# A minibinder on the helices of a histidine kinase

The surface our binder covers is mostly helical, a stretch of leucines and other nonpolar side chains bordered by arginines and glutamates. It belongs to a histidine kinase from Burkholderia pseudomallei, and the sequence shown may be just one domain of that protein.

Target: MQSLIERDPARASTMLDSLNRYLRASLGRTRKAASTLGEELELIEALLQIASIRLGERLRYAIDVPAPLRELAFSPLLLQPLVENALLHGIEPSLDGGEIRVCGRRNGKLLELSVIDTGVGLGNGETRLHGGVGLANVVARLKSLYGARGRLSVGATAGATRGVTAALQIPID

Starting binder, 64 residues: MDSPLFDKEDFRGLLAFMRNPGDERSYEDYRDFLQRRASNDALSDRRREFLRRILRQLEEARNQ

Here is the predicted structure of the unmutated complex.
């Protein structure tokens, strides 16, 4: 049995609004030379809202990135694939669903971003570690943009019995 | 029997498009995907209309 969204006109309207915002922002970015972390987070929040409307109680999310970091220059399609992986490989396979949390902090000369999910962990882990085409593309983009200074890590969340943390480390300078 | 307006397959289609939104082929593939699903007689009228509304939004966002 799929979602009951079609029985709730307000949820259908909200989903259409979220889709419109996501499509306009995403297609508008193809005309820009640069973007910021804040702009990328707006797209990610719209994507998470669409997913939350579809999954209902099975998905909760939070974005915890301090406002000063949102002004930093940031390449598109580095963070979004980590969120997609959390959705597709963490939350979707979990019967009870879970939470996705996007966190950011500055650590000296590094921007650290993480996507933490409480879904299925690395127990069947090749897909999540492998990440399919999405994570391979992130690794390739990081190497192209930053050489050895850009890093992606994916692993079981420290101190937790379930879930995965995927983290980016990017030089600020 | 009710069916969802935006099921898992629809969501995966959106995600595939959003990985390469500036790519003309990705746009055409997603547009064609929506057109085929909106014309699928196995889907309810409400669901086909919802998909057609998404298709209009995609085309409008493309032209903005």
């Amino acid at each position: 049995m799929q979602s009951l969204i079609e029985r709730d006109p307000a949820r259908a309207s909200t989903m259409l609004d979220s889709l419109n915002r996501y499509l306009r922002a995403s297609l508008g970015r193809t005309r820009k030379a640069a973007s910021t972390l804040g702009e990328e987070l707006e797209l990610i929040e719209a994507l998470l809202q669409i997913a939350s409307i579809r999954l209902g109680e099975r998905l909760r999310y939070a974005i915890d990135v301090p406002a000063p970091l949102r002004e930093l220059a940031f390449s598109p399609l580095l963070l979004q694939p980590l969120v997609e992986n959390a959705l597709l490989h963490g939350i979707e396979p979990s019967l009870d669903g879970g939470e996705i949390r996007v966190c950011g902090r500055r650590n000296g000369k590094l921007l650290e971003l993480s996507v933490i999910d409480t879904g299925v962990g690395l127990g069947n882990g090749e897909t999540r570690l492998h990440g399919g085409v999405g994570l391979a593309n992130v690794v390739a983009r990081l190497k192209s943009l930053y050489g050895a200074r850009g890093r992606l890590s994916v692993g079981a969340t420290a101190g937790a019995t379930r879930g995965v943390t995927a983290a980016l480390q990017i030089p600020i300078d | 029997m009710d069916s969802p307006l935006f099921d898992k397959e629809d969501f995966r289609g959106l995600l595939a498009f959003m990985r390469n939104p500036g790519d003309e082929r990705s746009y055409e593939d997603y547009r064609d995907f929506l057109q085929r699903r909106a014309s699928n007689d196995a889907l309810s009228d409400r669901r086909r209309e919802f998909l057609r509304r998404i298709l209009r939004q995609l085309e409008e966002a493309r032209n903005q």

The binder meets this surface with its N-terminal loop and its first and third helices. Every structure and binding verdict here comes from computation, not experiment. Each trial alters the working design, the best one so far, and is compared with it.

## The third helix and the N-terminal loop

We begin with L58N, and predicted affinity holds steady. The binder's Leu58 rests against target Leu23, and asparagine keeps that contact. A polar side chain of similar size seems tolerable here, but we stay with leucine.

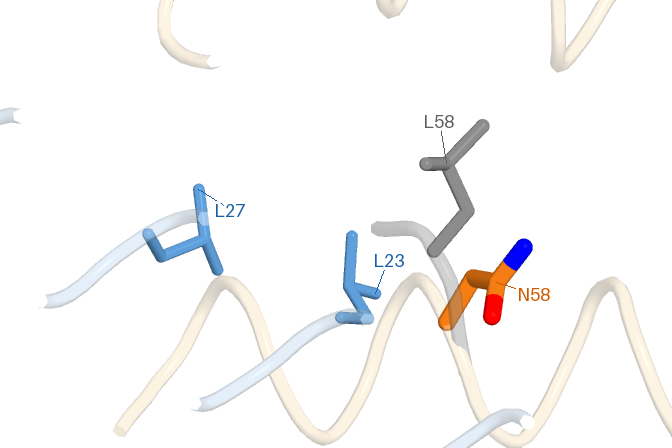
L58N beside target Leu23 and Leu27, with the old side chain gray, the new one orange and target residues blue, as in all the close-ups. These views use one predicted model apiece and draw its polar contacts as dashes; the description keeps to bonds found in a majority of the models.

Trial 2, S3E, also leaves predicted affinity about where it was. Serine and glutamate alike only graze target Glu6, so this loop position probably has little say.

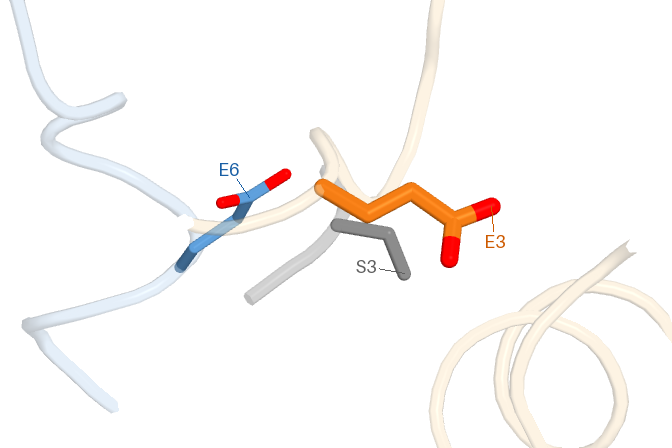
S3E with target Glu6.

With Q57H/E60W, trial 3 is predicted to bind more weakly. In the third helix, Gln57 hydrogen-bonds to the backbone of target Leu16 and touches target Asn20; histidine keeps only the Asn20 contact. Tryptophan leans on target Arg24, which Glu60 hardly reached. The lost hydrogen bond may matter, but we cannot separate the two changes.

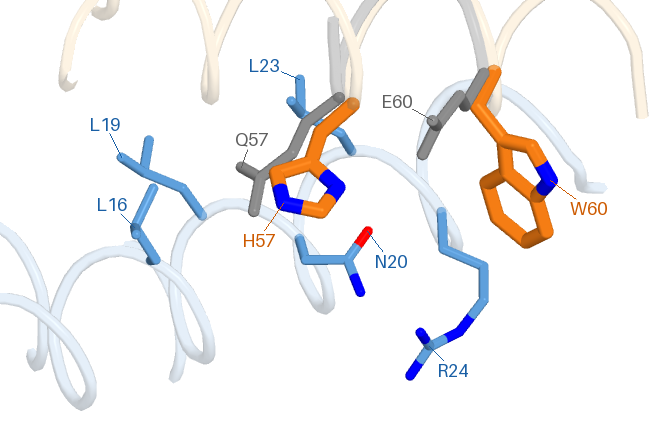
Q57H/E60W among target Leu16, Asn20, Leu23 and Arg24.

## The first helix and its neighbours

Trial 4 makes D2N/K8H, with no real shift in predicted affinity. Removing the charge of the binder's Asp2 breaks its salt bridge to target Arg7. In the first helix, histidine gains a hydrogen bond to target Glu92, which Lys8 only brushed. These effects may cancel, or both may be small.

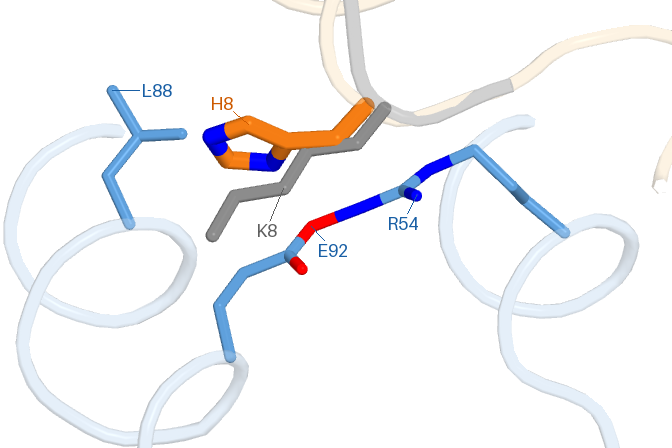
K8H near target Arg54, Leu88 and Glu92.

Next is F11E, which is predicted to bind about as tightly as the working design. The binder's Phe11 nestles among target Leu47, Ile50, Ala51, Arg54 and Leu87. Glutamate gives up the nonpolar partners but forms a salt bridge with Arg54. That pairing plausibly compensates, since this pocket offers both a greasy wall and a positive charge.

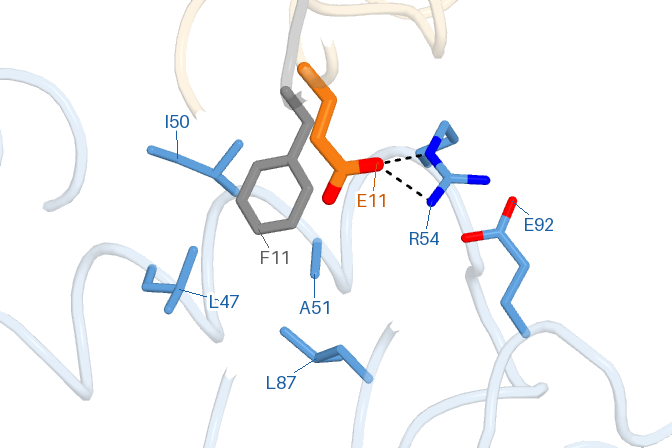
F11E with target Leu47, Ile50, Ala51, Arg54 and Leu87.

Back on the third helix, trial 6 tries Q57R/L58Q, and predicted affinity falls. Arginine keeps the hydrogen bond to the backbone of target Leu16 and adds a salt bridge to target Asp17, while glutamine still meets target Leu23. Farther away, the binder's Phe6 loses target Leu19 and its Leu14 loses target Tyr22. The new polar contacts may not repay that lost packing, though neither change can be blamed alone.

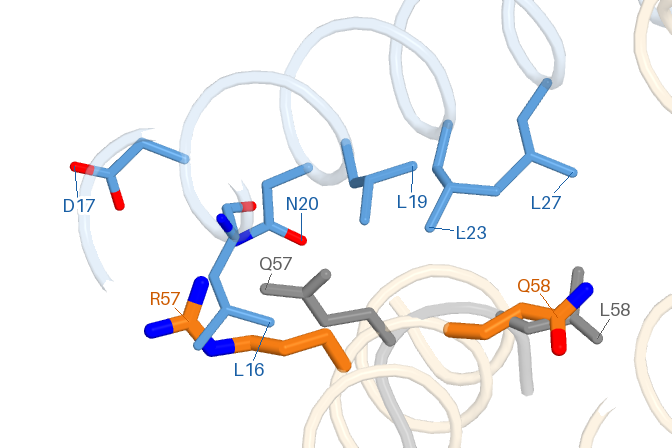
Q57R/L58Q with target Leu16, Asp17, Asn20 and Leu23.

For L5E, in trial 7, predicted affinity is essentially unchanged. The binder's Leu5 lies against target Ile5 and Glu6, whereas glutamate hydrogen-bonds to target Ser3. This edge of the site appears to accept either chemistry.

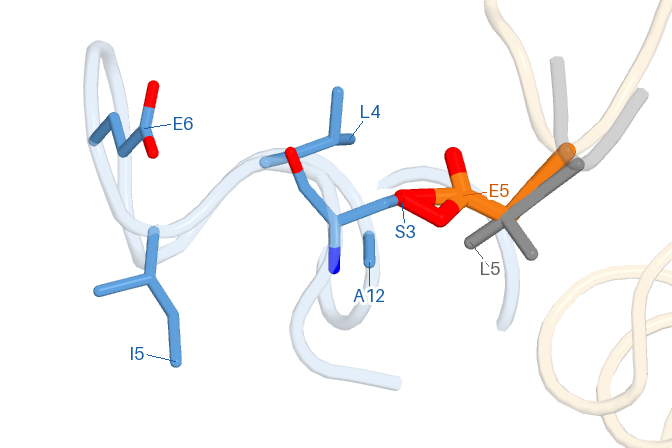
L5E near target Ser3, Ile5 and Glu6.

Trial 8 is D7N, and again predicted affinity stays level. The binder's Asp7 only skims target Arg54, as does asparagine, so there is apparently no firm charge pair to lose. The starting sequence remains our working design.

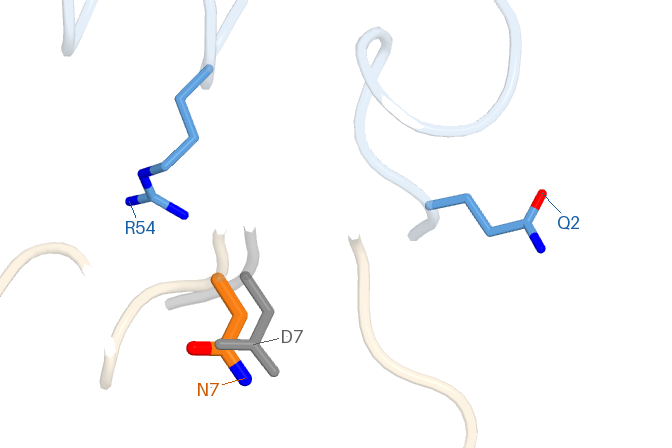
D7N with target Gln2 and Arg54.

## Along the third helix and across the interface

Trial 9 brings R53K/Q57L, and predicted affinity rises sharply. Lysine touches target Leu16, just as the binder's Arg53 did. Leucine gives up the backbone hydrogen bond of Gln57 and instead settles against target Leu16 and Asn20. Covering a target leucine with another nonpolar side chain is a plausible source of the gain, although the credit belongs to the pair. We carry both changes forward in the working design.

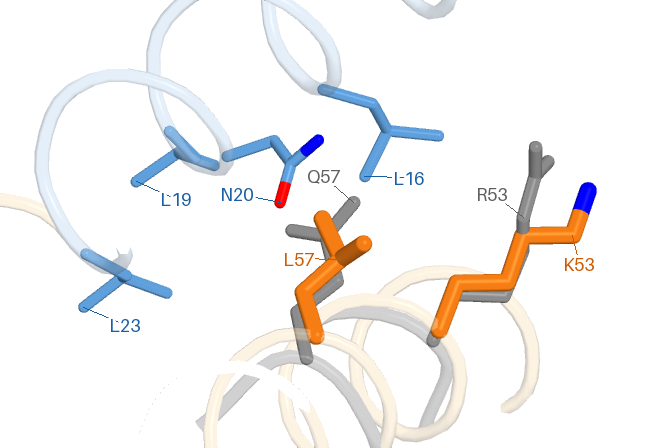
R53K/Q57L against target Leu16, Leu19, Asn20 and Leu23.

Q64E, in trial 10, makes no appreciable difference to predicted affinity. The binder's last residue now hydrogen-bonds to target Arg24, and glutamate turns this into a salt bridge. At a chain end, competition from water may leave the two worth about the same.

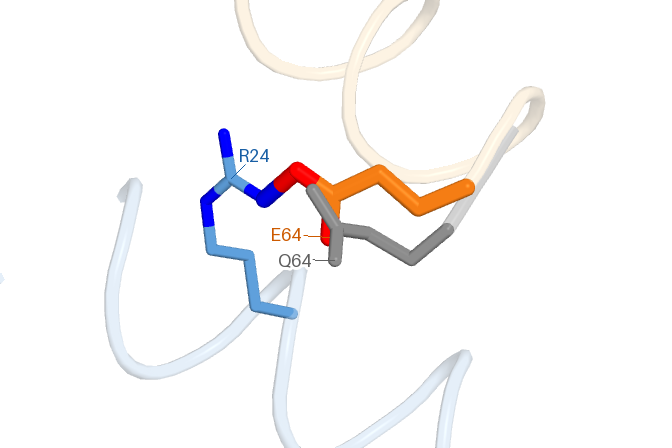
Q64E with target Arg24.

Trial 11, F11V/L15H, is predicted to bind more weakly. Of the pocket around the binder's Phe11, valine reaches only target Arg54, and it cannot form the salt bridge that glutamate did. Histidine lets go of target Leu47, Glu84 and Leu88, the partners of the binder's Leu15, and the binder shifts. The likely problem is that the first helix loses packing and gets nothing in return.

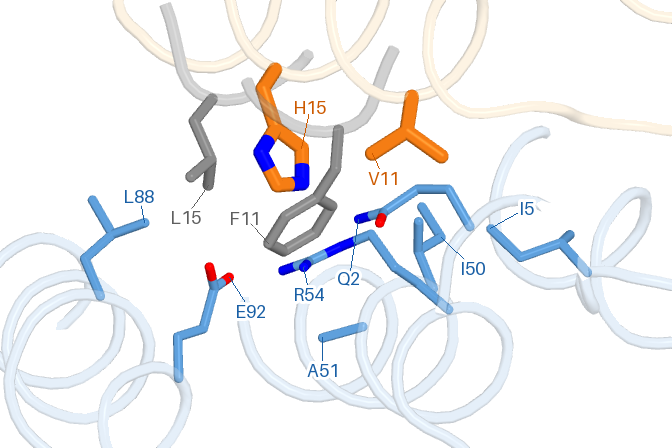
F11V/L15H near target Ile50, Ala51, Arg54, Leu88 and Glu92.

Trial 12 combines F6K/Q64E, and predicted affinity falls steeply. The binder's Phe6 covers target Met15 and Leu19, whereas lysine ends up near the like charge of target Arg11. The binder moves, its first helix loses target Leu47, and its Glu64 scarcely reaches target Arg24. Since Q64E alone was neutral, suspicion falls on trading the aromatic ring for a positive charge.

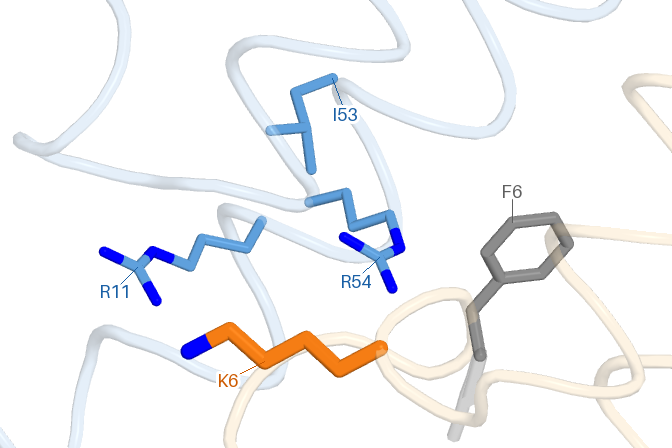
F6K with target Arg11, Ile53 and Arg54, the old binder laid onto the new pose.

In trial 13, S3E returns on the current working design, and predicted affinity is much the same. Neither side chain keeps a lasting contact with the target, which fits the earlier result.

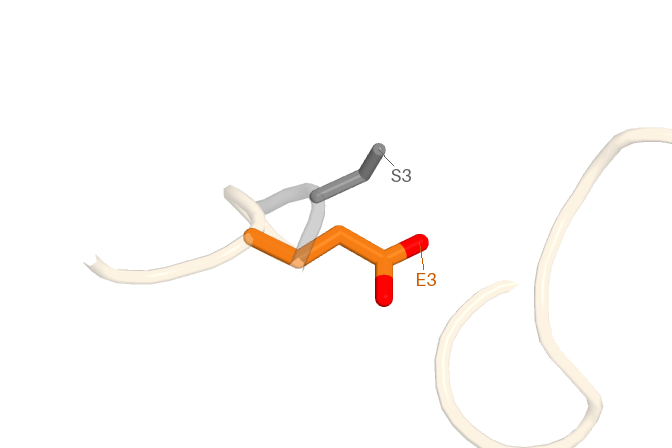
S3E, with no target residue close enough to be drawn.

With L57R, trial 14 sees predicted affinity fall. The binder's Leu57 fits against target Leu16 and Asn20, while arginine makes only glancing contact with target Asn20 and Leu23. This single change shows that leucine suits the position better than arginine, probably because it keeps Leu16 covered.

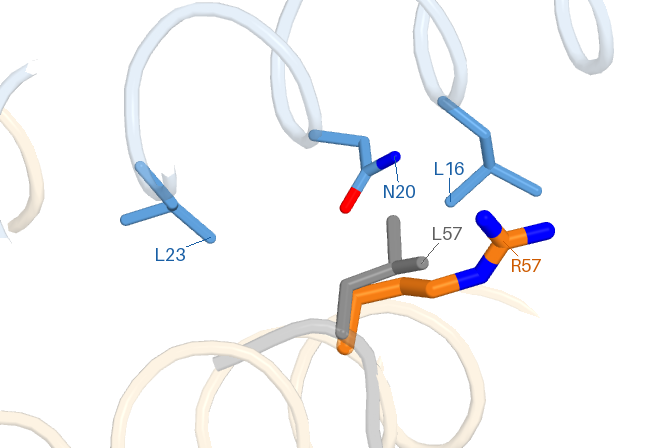
L57R beside target Leu16, Asn20 and Leu23.

## The first helix, the loops and the surface around target Leu23

Trial 15, L15R/N20Y, is predicted to bind about as well as the working design. Arginine abandons the partners of the binder's Leu15 and forms a salt bridge with target Glu92, though it sits near the like charge of target Arg54. Tyrosine reaches target Val133 from a loop position that had no stable partner. The binder shifts, and its Phe11 loses much of its pocket. Gains and losses seem to balance, and we keep neither change.

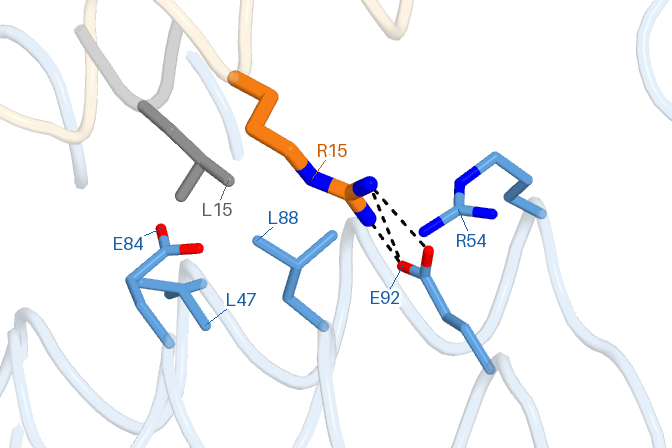
L15R among target Leu47, Arg54, Glu84, Leu88 and Glu92.

In trial 16, L58R is predicted to bind far more weakly. Arginine all but loses the contact that the binder's Leu58 makes with target Leu23, and the binder's Phe17 parts from target Leu27. Asparagine was tolerated here in the starting design, so polarity alone is an unlikely explanation. The length and charge of arginine may be what this nonpolar spot cannot accommodate.

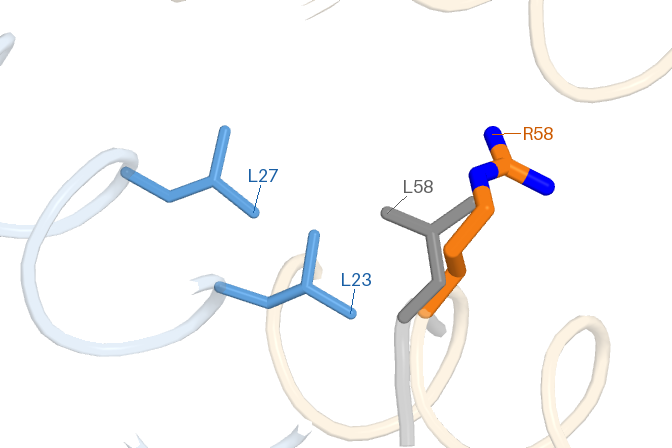
L58R with target Leu23 and Leu27.

Trial 17 pairs F6L/G22I, and the result is a large fall in predicted affinity. Leucine retains target Met15 but misses target Leu19, which the binder's Phe6 reached. Isolatedly small in its contacts, position 22 goes from a glycine brushing target Arg31 to an isoleucine brushing target Ser26. The smaller side chain at 6 could be responsible, but so could a branched residue straining a loop that had glycine.

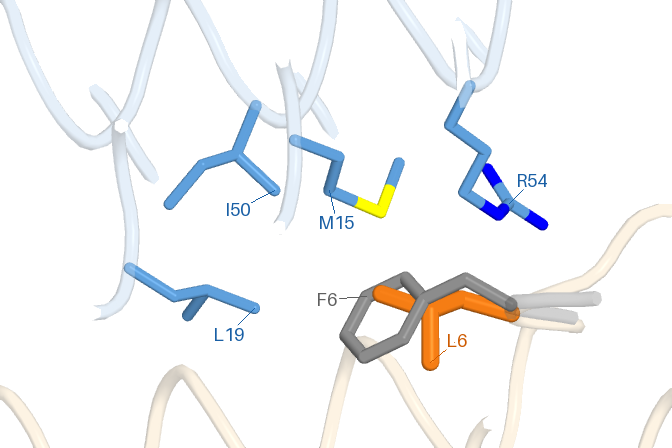
F6L near target Met15, Leu19, Ile50 and Arg54.

Trial 18 is M18G, and predicted affinity rises substantially. In the first helix, the binder's Met18 presses against target Tyr22, while glycine only lightly meets target Tyr22, Ser26, Arg29, Leu77 and Gln80. Elsewhere, the binder's Phe50 gains target Leu19. Removing bulk may let the binder seat better, but the contacts do not fully explain so large a gain. We keep the change.

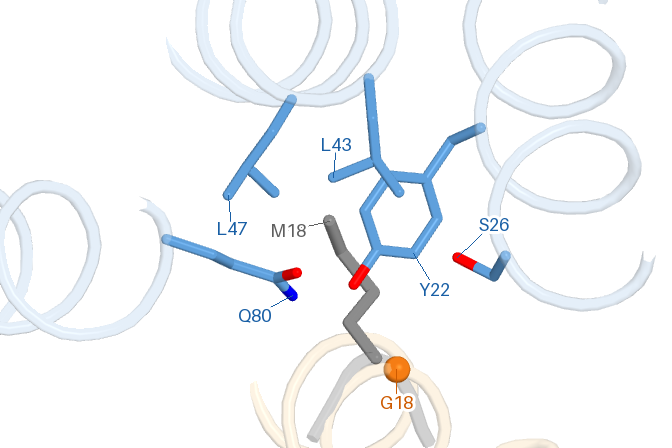
M18G with target Tyr22, Ser26, Leu43, Leu47 and Gln80.

## What this surface wants

The best design overall carries M18G/R53K/Q57L. It is predicted to bind far more tightly than the starting binder, and its modelled interface is a confident one.

Final binder: MDSPLFDKEDFRGLLAFGRNPGDERSYEDYRDFLQRRASNDALSDRRREFLRKILRLLEEARNQ

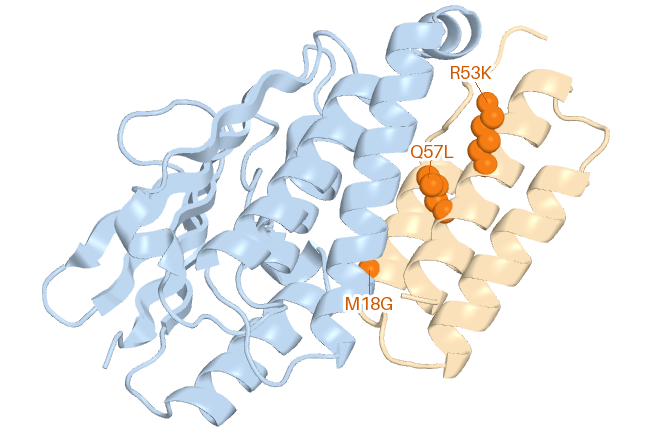
The final complex, target pale blue and binder pale orange, with the side chains that differ from the start as orange spheres.

The predictions favor a largely nonpolar binding face. The binder's Phe6, Leu14, Phe50 and Ile54 converge on target Leu19, its Phe17, Leu58 and Ala61 cover target Leu23, and its Phe11 and Leu15 share target Leu47. Several of these were never varied, so their importance is inferred from contacts alone.

Among the binder positions tested, the predictions favor phenylalanine at 6, glycine at 18, and leucine at 57 alongside lysine at 53. Position 58 takes leucine or asparagine. Positions 11 and 15 suit large nonpolar side chains; charged replacements break even where they find a salt bridge, with the help of a second change possibly needed at 15. Positions 3, 5, 7 and 64 tolerate the polar changes tried, without predicted benefit.

The predictions argue against arginine at binder positions 57 and 58, a positive charge at 6, and stripping the packing from 11 and 15 together. Above all, they favor keeping the target's leucines covered with side chains that fit, over adding charge pairs around the rim.